# Redesigning an antibody Fv against Cas2

The target was the bacterial CRISPR-associated endoribonuclease Cas2.

Target sequence: MRQTYVVAYDISDPKRLRKVYKTMRGYGEHVQLSVFRCELTEMERLELRGKLGEIIHHREDQVLFVDVGPAHGRAMTSFSSIGRPYGQAPLLAIVV

Starting heavy chain (HC) and light chain (LC), each numbered sequentially: VH: QVQLQESGPGLVKPSQTLSLTCSFSGFSLDDDDIGVGWIRQPSGKGLEWLAYIDADGFTDYNPSLKSRLTISKDTSKNQVSLKITSVTAADTAVYFCARGDFLAYDYWGQGTLVTVSS VL: DIQMTQSTSSLSASVGDRVTITCRASQRISNYLAWYQQKPGKAVKLLIYYASNLQSGVPSRFSGSGSGTDYTLTISSLQQEDFATYFCQQFLFFPLTFGQGTKLEIK

Co-folded model of the target and the binder:
């Protein structure tokens, strides 16, 4: 079962930031700044947490996972915006 | 000493596939911070980013051209290649390859002119 | 996608002048901004990376500044060899994007 996550990060080092960004591109849609929308199974969530854990500095950096519900349910309607419109699209494949 | 050199056909007919090769020395695409990008410049115009590939195999493309572009690497030969399908006169430009770290394109090739003409 | 805007397409100045070229990003790019110099018949040259760091071998008259969305390249005392086109580029998010360029002409 897939859950939708908002993953937001604050990485203090440019090299680590680039590695986190590239990792997140394999797991979800870049929304803005350091924020991604991901549709993840439990296995994919654990895999992503493991990869990010190998990259980040555990005292200086932060990654937040916000579970917004099942991908085919409430999460489809949980995002709204003002200013530049946010358009949701189905995620097809997560990792390559 | 880092060096990059583009090679291409010079002249390509419309509808054909343009194949470009970037040969480089002084670095390898086995460092996870290093990648190679392709940039083009039509005569008298600005720089247009086309594609990027890095040591990890991460790739991305200019979205307006994505369906026509393929970037690939041959790490053992120190080469990166770009293919552009279905070319038109709008693809006439000087094509550059450049090495990128996580901050910038720090070394560029001299560029190779490609003309699309009947 | 992040658009990079160089509002001045062409600029004329004299040798010895202080010249400032501006670049604006359509959203914050966290100093992931590079400046390049392109001279006719020569390879593109990196001048500044991470908004303010001078690339090795670049004369100290070049400097970069700015943050957020607004960035500048400054040449403190213009030399004859600085006739060129200058591009900014963001390197934070794909697709990577360049400004339109500012052509610096020496009077």
């Amino acid at each position: 079962m897939r859950q939708t996550y908002v993953v937001a990060y604050d990485i203090s080092d440019p090299k680590r930031l680039r590695k986190v960004y590239k990792t997140m591109r394999g797991y979800g849609e870049h929304v803005q700044l350091s924020v991604f929308r991901c549709e993840l199974t439990e296995m994919e969530r654990l895999e992503l947490r493991g990869k990010l854990g190998e990259i980040i500095h555990h005292r200086e950096d932060q990654v937040l996972f916000v579970d917004v519900g099942p991908a085919h349910g409430r999460a489809m309607t949980s995002f709204s915006s003002i200013g530049r419109p946010y358009g949701q699209a189905p995620l097809l494949a997560i990792v390559v | 000493q880092v060096q990059l050199q583009e090679s291409g056909p010079g002249l390509v007919k419309p509808s054909q596939t343009l194949s470009l090769t970037c040969s480089f020395s002084g670095f390898s695409l086995d460092d996870d911070d290093i990648g190679v990008g392709w940039i083009r410049q039509p005569s008298g115009k600005g720089l247009e980013w086309l594609a990027y590939i890095d040591a990890d195999g991460f790739t991305d493309y200019n979205p307006s051209l994505k369906s026509r572009l393929t970037i690939s690497k041959d790490t053992s030969k120190n080469q990166v290649s770009l293919k552009i399908t279905s070319v038109t006169a709008a693809d006439t430009a000087v094509y550059f390859c450049a090495r990128g770290d996580f901050l910038a394109y720090d070394y560029w090739g001299q560029g190779t002119l490609v003309t699309v003409s009947s | 996608d992040i658009q990079m805007t160089q509002s001045t397409s062409s600029l004329s100045a004299s040798v010895g002048d202080r010249v400032t070229i501006t670049c604006r990003a359509s959203q914050r790019i966290s100093n992931y901004l590079a400046w390049y110099q392109q001279k006719p018949g020569k390879a593109v040259k990196l001048l500044i990376y991470y908004a303010s760091n001078l690339q090795s071998g670049v004369p100290s008259r070049f400097s970069g500044s700015g943050s957020g969305t607004d960035y500048t390249l400054t040449i403190s005392s213009l030399q004859q060899e600085d006739f060129a086109t200058y591009f900014c580029q963001q390197f934070l998010f794909f697709p990577l994007t360049f400004g339109q360029g500012t052509k610096l002409e020496i009077k």

All structures and outcomes below were computational predictions, judged at the binding interface rather than measured.

## 1. LC position 93

The first mutant changed F to Q at LC position 93, in CDR-L3, where the ring had rested against target Y21, H30 and L33. Versus the starting design, it was probably the weaker binder. It could not be placed reliably, so lost ring packing was only a possible cause in this setting. The starting design remained the current lead.

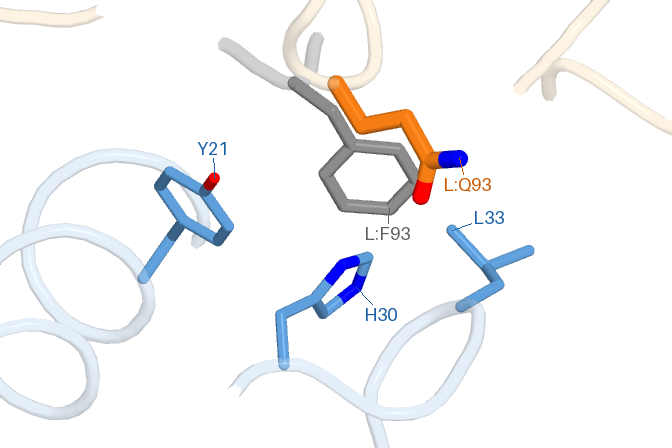
F to Q at LC position 93 beside target Y21, H30 and L33, with the old side chain gray, the new one orange and target residues blue. Each close-up shows one of several predicted models, with close polar atoms joined by dashes; some don't hold up in repeat predictions, and the text doesn't count them.

## 2. HC positions 33 and 102, LC position 93

This mutant combined D to N at HC position 33, F to Y at HC position 102 and F to W at LC position 93. HC D33 had formed a salt bridge with target K15, HC F102 had touched target P14, K15 and R18, and LC F93 had met the patch around target L33.

Scoring suggested essentially unchanged binding, and nothing was kept. LC W93 added contact with target Q32 and a hydrogen bond to target H30, perhaps offsetting the salt bridge that neutral HC N33 lost.

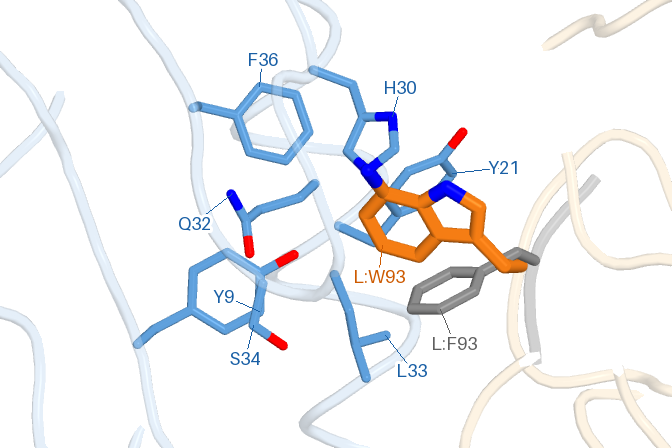
F to W at LC position 93, near target Y21, H30, Q32 and L33.

## 3. HC position 33, LC position 93

D to F at HC position 33 replaced the partner of target K15, while F to Y at LC position 93 altered the ring beside target Y21, H30 and L33. Put simply, this mutant was predicted to stick far less tightly. No dependable structure emerged to show which change was responsible.

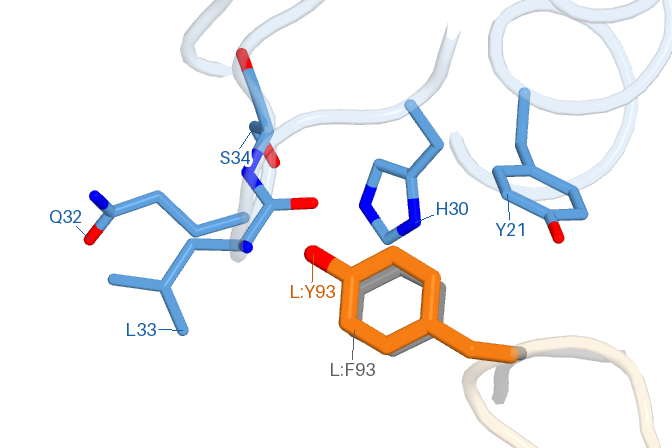
F to Y at LC position 93, laid onto the earlier pose near target Y21, H30 and L33.

## 4. LC position 30

S to R at LC position 30 lengthened a CDR-L1 residue that had no consistent target contact. Compared with the current lead, predicted affinity was about the same, and the change was set aside.

The arginine reached target D10 and the backbone of target I11. However, the binder shifted, losing packing and the salt bridge from HC D32 to target K19, which may have cancelled the gain.

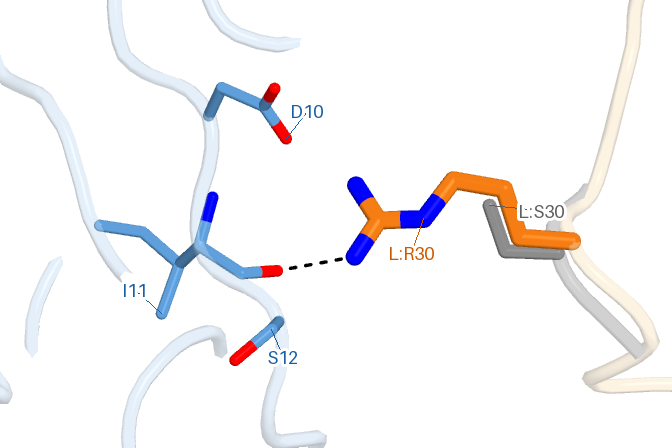
S to R at LC position 30 near target D10, I11 and S12, with the old binder laid onto the new pose.

## 5. HC position 101, LC position 32

D to G at HC position 101 accompanied Y to L at LC position 32. The CDR-H3 aspartate had only grazed target R18. The tyrosine had touched target P14 and L17 and hydrogen-bonded to that proline's backbone.

With both introduced, predicted binding improved, and this mutant became the current lead. The HC G101 backbone now hydrogen-bonded to target R18, which lost its bond to LC F91, while LC L32 still touched target P14. Glycine's flexibility may have helped the loop meet the arginine, but neither change was tested alone.

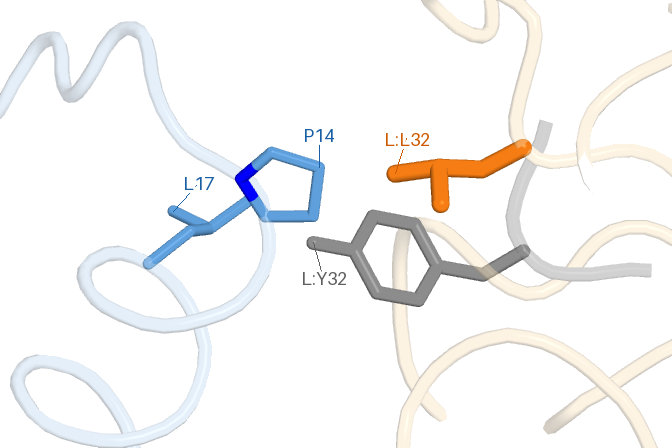
Y to L at LC position 32, beside target P14 and L17.

## 6. HC positions 102 and 103

Next came F to Q at HC position 102 and L to F at HC position 103. The old ring had covered target P14, K15 and R18, while the leucine had brushed target P14. In silico, the pair lowered affinity sharply. The binding geometry was too uncertain to explain why.

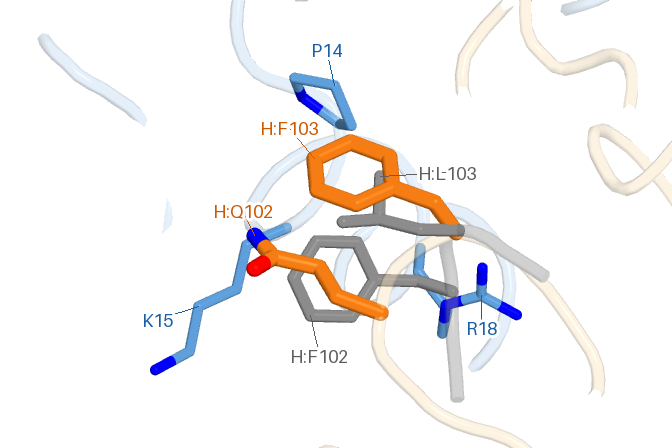
F to Q at HC position 102 and L to F at HC position 103, near target P14, K15 and R18.

## 7. HC position 56, LC position 93

D to S at HC position 56 replaced a CDR-H2 salt-bridge partner of target K22, and F to M at LC position 93 replaced a ring now touching target L33 and S34. Versus the current lead, this was probably a much weaker binder. Lost charge pairing was a plausible contributor, though no trustworthy pose supported that inference.

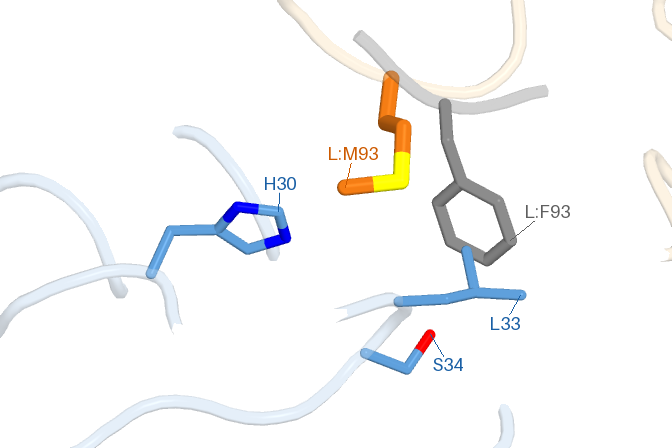
F to M at LC position 93, near target H30, L33 and S34.

## 8. LC position 93

F to Q at LC position 93 was tried again, this time with the ring lying against target L33 and S34. Scoring suggested roughly unchanged binding, so the current lead stayed. LC Q93 still touched target L33, and LC L92 joined it. Unlike in mutant 1, the ring seemed dispensable, perhaps because it had already drawn away from target Y21 and H30.

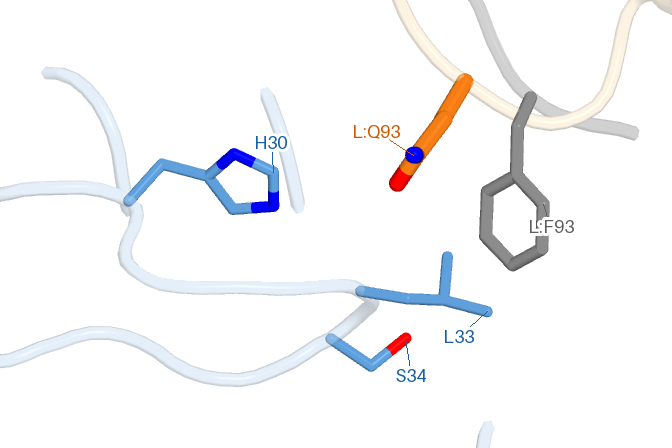
F to Q at LC position 93, near target H30, L33 and S34.

## 9. HC positions 59 and 102

This mutant paired T to R at HC position 59 with F to S at HC position 102. The threonine's backbone had hydrogen-bonded to target R25, and the ring had lain across target P14, K15 and R18.

It was expected to stick about as tightly as before and was not adopted. HC R59 found no lasting partner, while HC S102 touched target K15 and bonded to target R18 through its backbone. A salt bridge to target K19 returned as others to target K15 and K22 broke, suggesting an even trade overall.

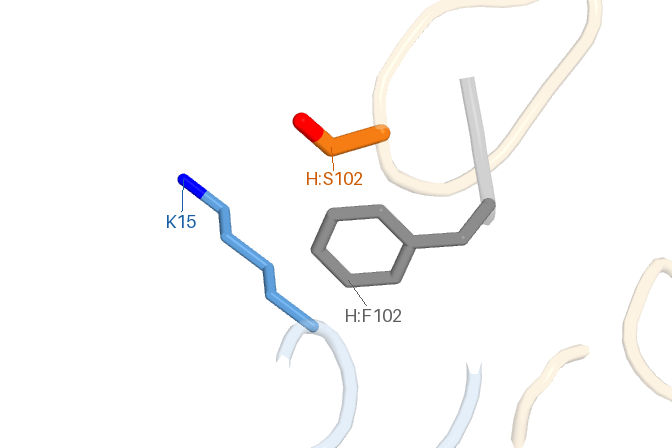
F to S at HC position 102 near target K15, with the old binder laid onto the new pose.

## 10. HC positions 54 and 102, LC position 94

The changes were D to T at HC position 54, F to Q at HC position 102 and F to T at LC position 94. The aspartate had paired with target K22, both rings had touched target R18, and LC F94 had also met target Y21.

Compared with the current lead, the mutant showed a large loss of predicted affinity. Its placement was unresolved, but removing a charge and two rings together may have stripped away too much support.

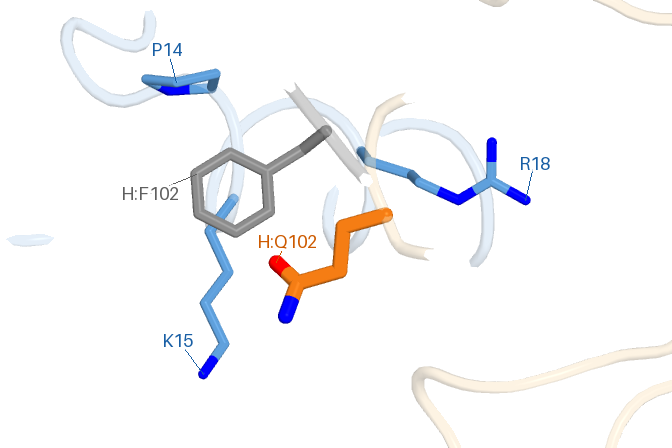
F to Q at HC position 102, near target P14, K15 and R18.

## 11. LC position 30

S to R at LC position 30 was repeated, the serine still lacking a stable target contact. When it was introduced into the current lead, modelled binding improved, and the change was carried forward.

The arginine hydrogen-bonded to the backbone of target I11 and S12. Its long side chain apparently reached this loop without the contact losses seen in mutant 4.

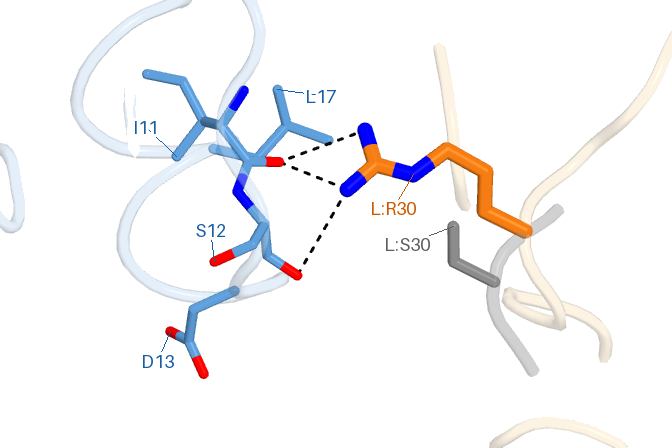
S to R at LC position 30, near target I11, S12, D13 and L17.

## 12. HC position 102, LC position 91

F to S at HC position 102 came with F to Y at LC position 91. The former ring had contacted target P14, K15 and R18, and the latter had scarcely reached target R18.

Computed affinity fell steeply, and no convincing pose was found. Since the serine had been tolerated in mutant 9, suspicion fell on the tyrosine's added hydroxyl or on the combination.

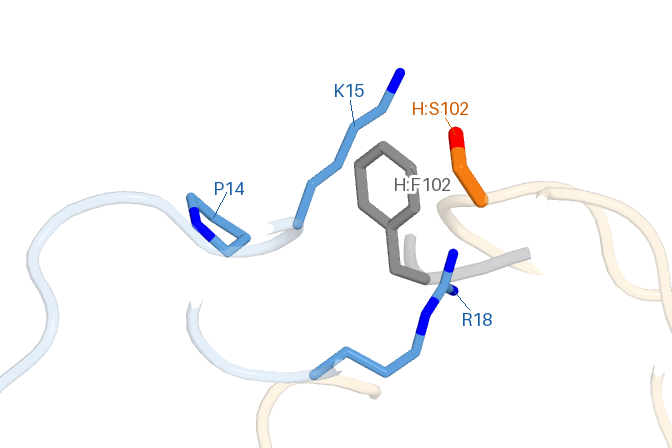
F to S at HC position 102, near target P14, K15 and R18.

## 13. HC position 100

G to D at HC position 100 put an acid where there had been no regular target contact. Versus the current lead, this mutant was probably the weaker binder.

HC D100 formed a salt bridge with target R18, but contacts from other HC residues to target K15, Y21 and R25 disappeared. Accommodating a charged side chain in place of glycine may have cost more than the bridge repaid.

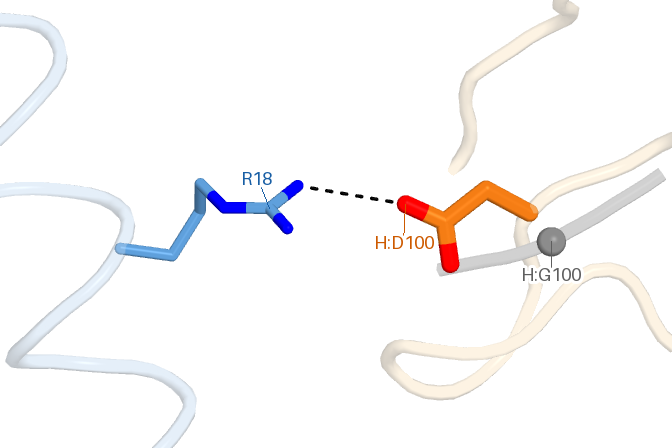
G to D at HC position 100, beside target R18.

## 14. HC positions 101 and 102, LC position 30

This mutant carried G to E at HC position 101, F to D at HC position 102 and R to W at LC position 30. The glycine had bonded to target R18, the ring had covered target P14, K15 and R18, and the arginine had held the backbone of target I11 and S12.

Scoring suggested far poorer binding. The binder shifted, the new acids only skimmed the basic helix, and LC W30 lay against target L33 instead of bonding to the loop. Complementary charge apparently could not replace close fit.

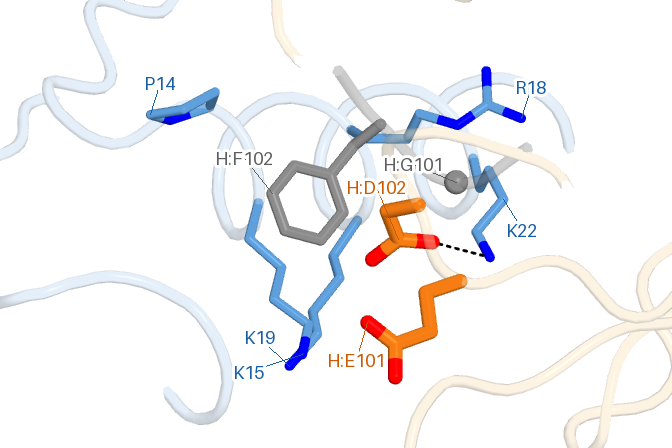
G to E at HC position 101 and F to D at HC position 102, near target P14, K15, R18 and K19.

## 15. HC position 102, LC positions 92 and 93

F to S at HC position 102 joined L to I at LC position 92 and F to Q at LC position 93. HC F102 had touched target P14, K15 and R18. Both LC residues had met target L33, with LC F93 again reaching target Y21 and H30.

This mutant was predicted to stick more tightly and became the current lead. HC S102 touched target P14 and R18, both LC residues stayed on target L33, and a salt bridge from HC D32 to target K19 replaced that from HC D33 to target K15. These contacts did not clearly explain the gain or single out one change.

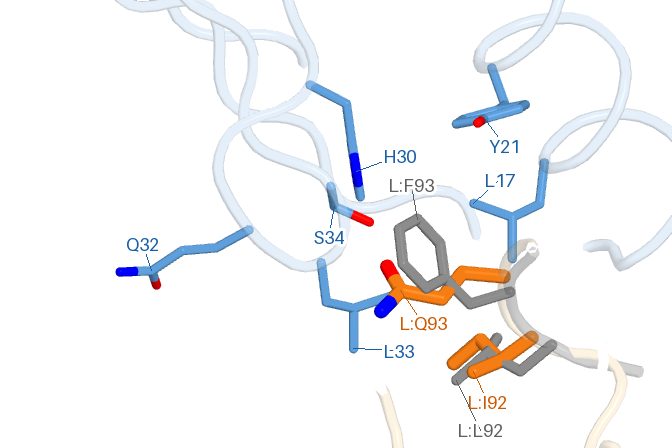
L to I at LC position 92 and F to Q at LC position 93, near target Y21, H30 and L33.

## The final design and what the predictions favored

Mutant 15 was the overall best, predicted to bind far better than the start, with a confidently modelled interface. It had acquired HC G101 and S102 and LC R30, L32, I92 and Q93.

Final sequence: VH: QVQLQESGPGLVKPSQTLSLTCSFSGFSLDDDDIGVGWIRQPSGKGLEWLAYIDADGFTDYNPSLKSRLTISKDTSKNQVSLKITSVTAADTAVYFCARGGSLAYDYWGQGTLVTVSS VL: DIQMTQSTSSLSASVGDRVTITCRASQRIRNLLAWYQQKPGKAVKLLIYYASNLQSGVPSRFSGSGSGTDYTLTISSLQQEDFATYFCQQFIQFPLTFGQGTKLEIK

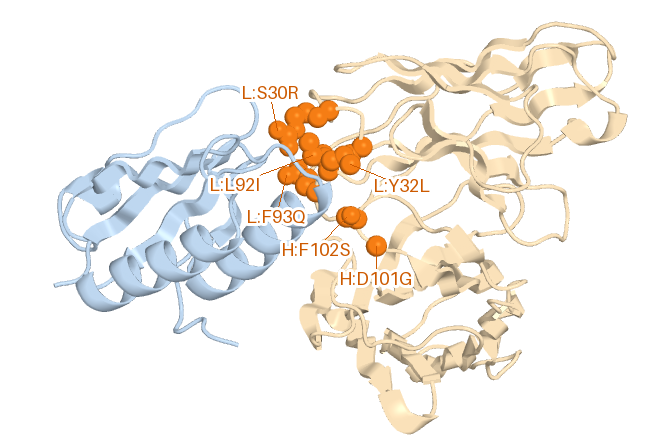
The final complex, with the target pale blue, the binder pale orange and side chains differing from the start as orange spheres.

The predictions favored acids in CDR-H1 and CDR-H2 facing the target's basic helix: HC D32 for target K19, HC D54 and D56 for target K22, and HC D60 for target R25. Aromatic HC F58 and LC F94 flanked target Y21, while HC L103 and LC L32 and Y50 offered nonpolar surface to target P14. Most of these roles rested on modelled contacts rather than isolated changes.

The clearest single gain came from a long, positive hydrogen-bond donor at LC position 30, near target D10 and I11, though only after other changes. Small residues suited HC positions 100 to 102, and branched LC I92 with polar LC Q93 sufficed at target L33, but giving up the rings at HC position 102 and LC position 93 depended on context.

The predictions argued against acids at HC positions 100 to 102, despite the nearby positive charge. More tentatively, because the changes came in combinations, they also disfavored glutamine at HC position 102 and removing either partner of target K22.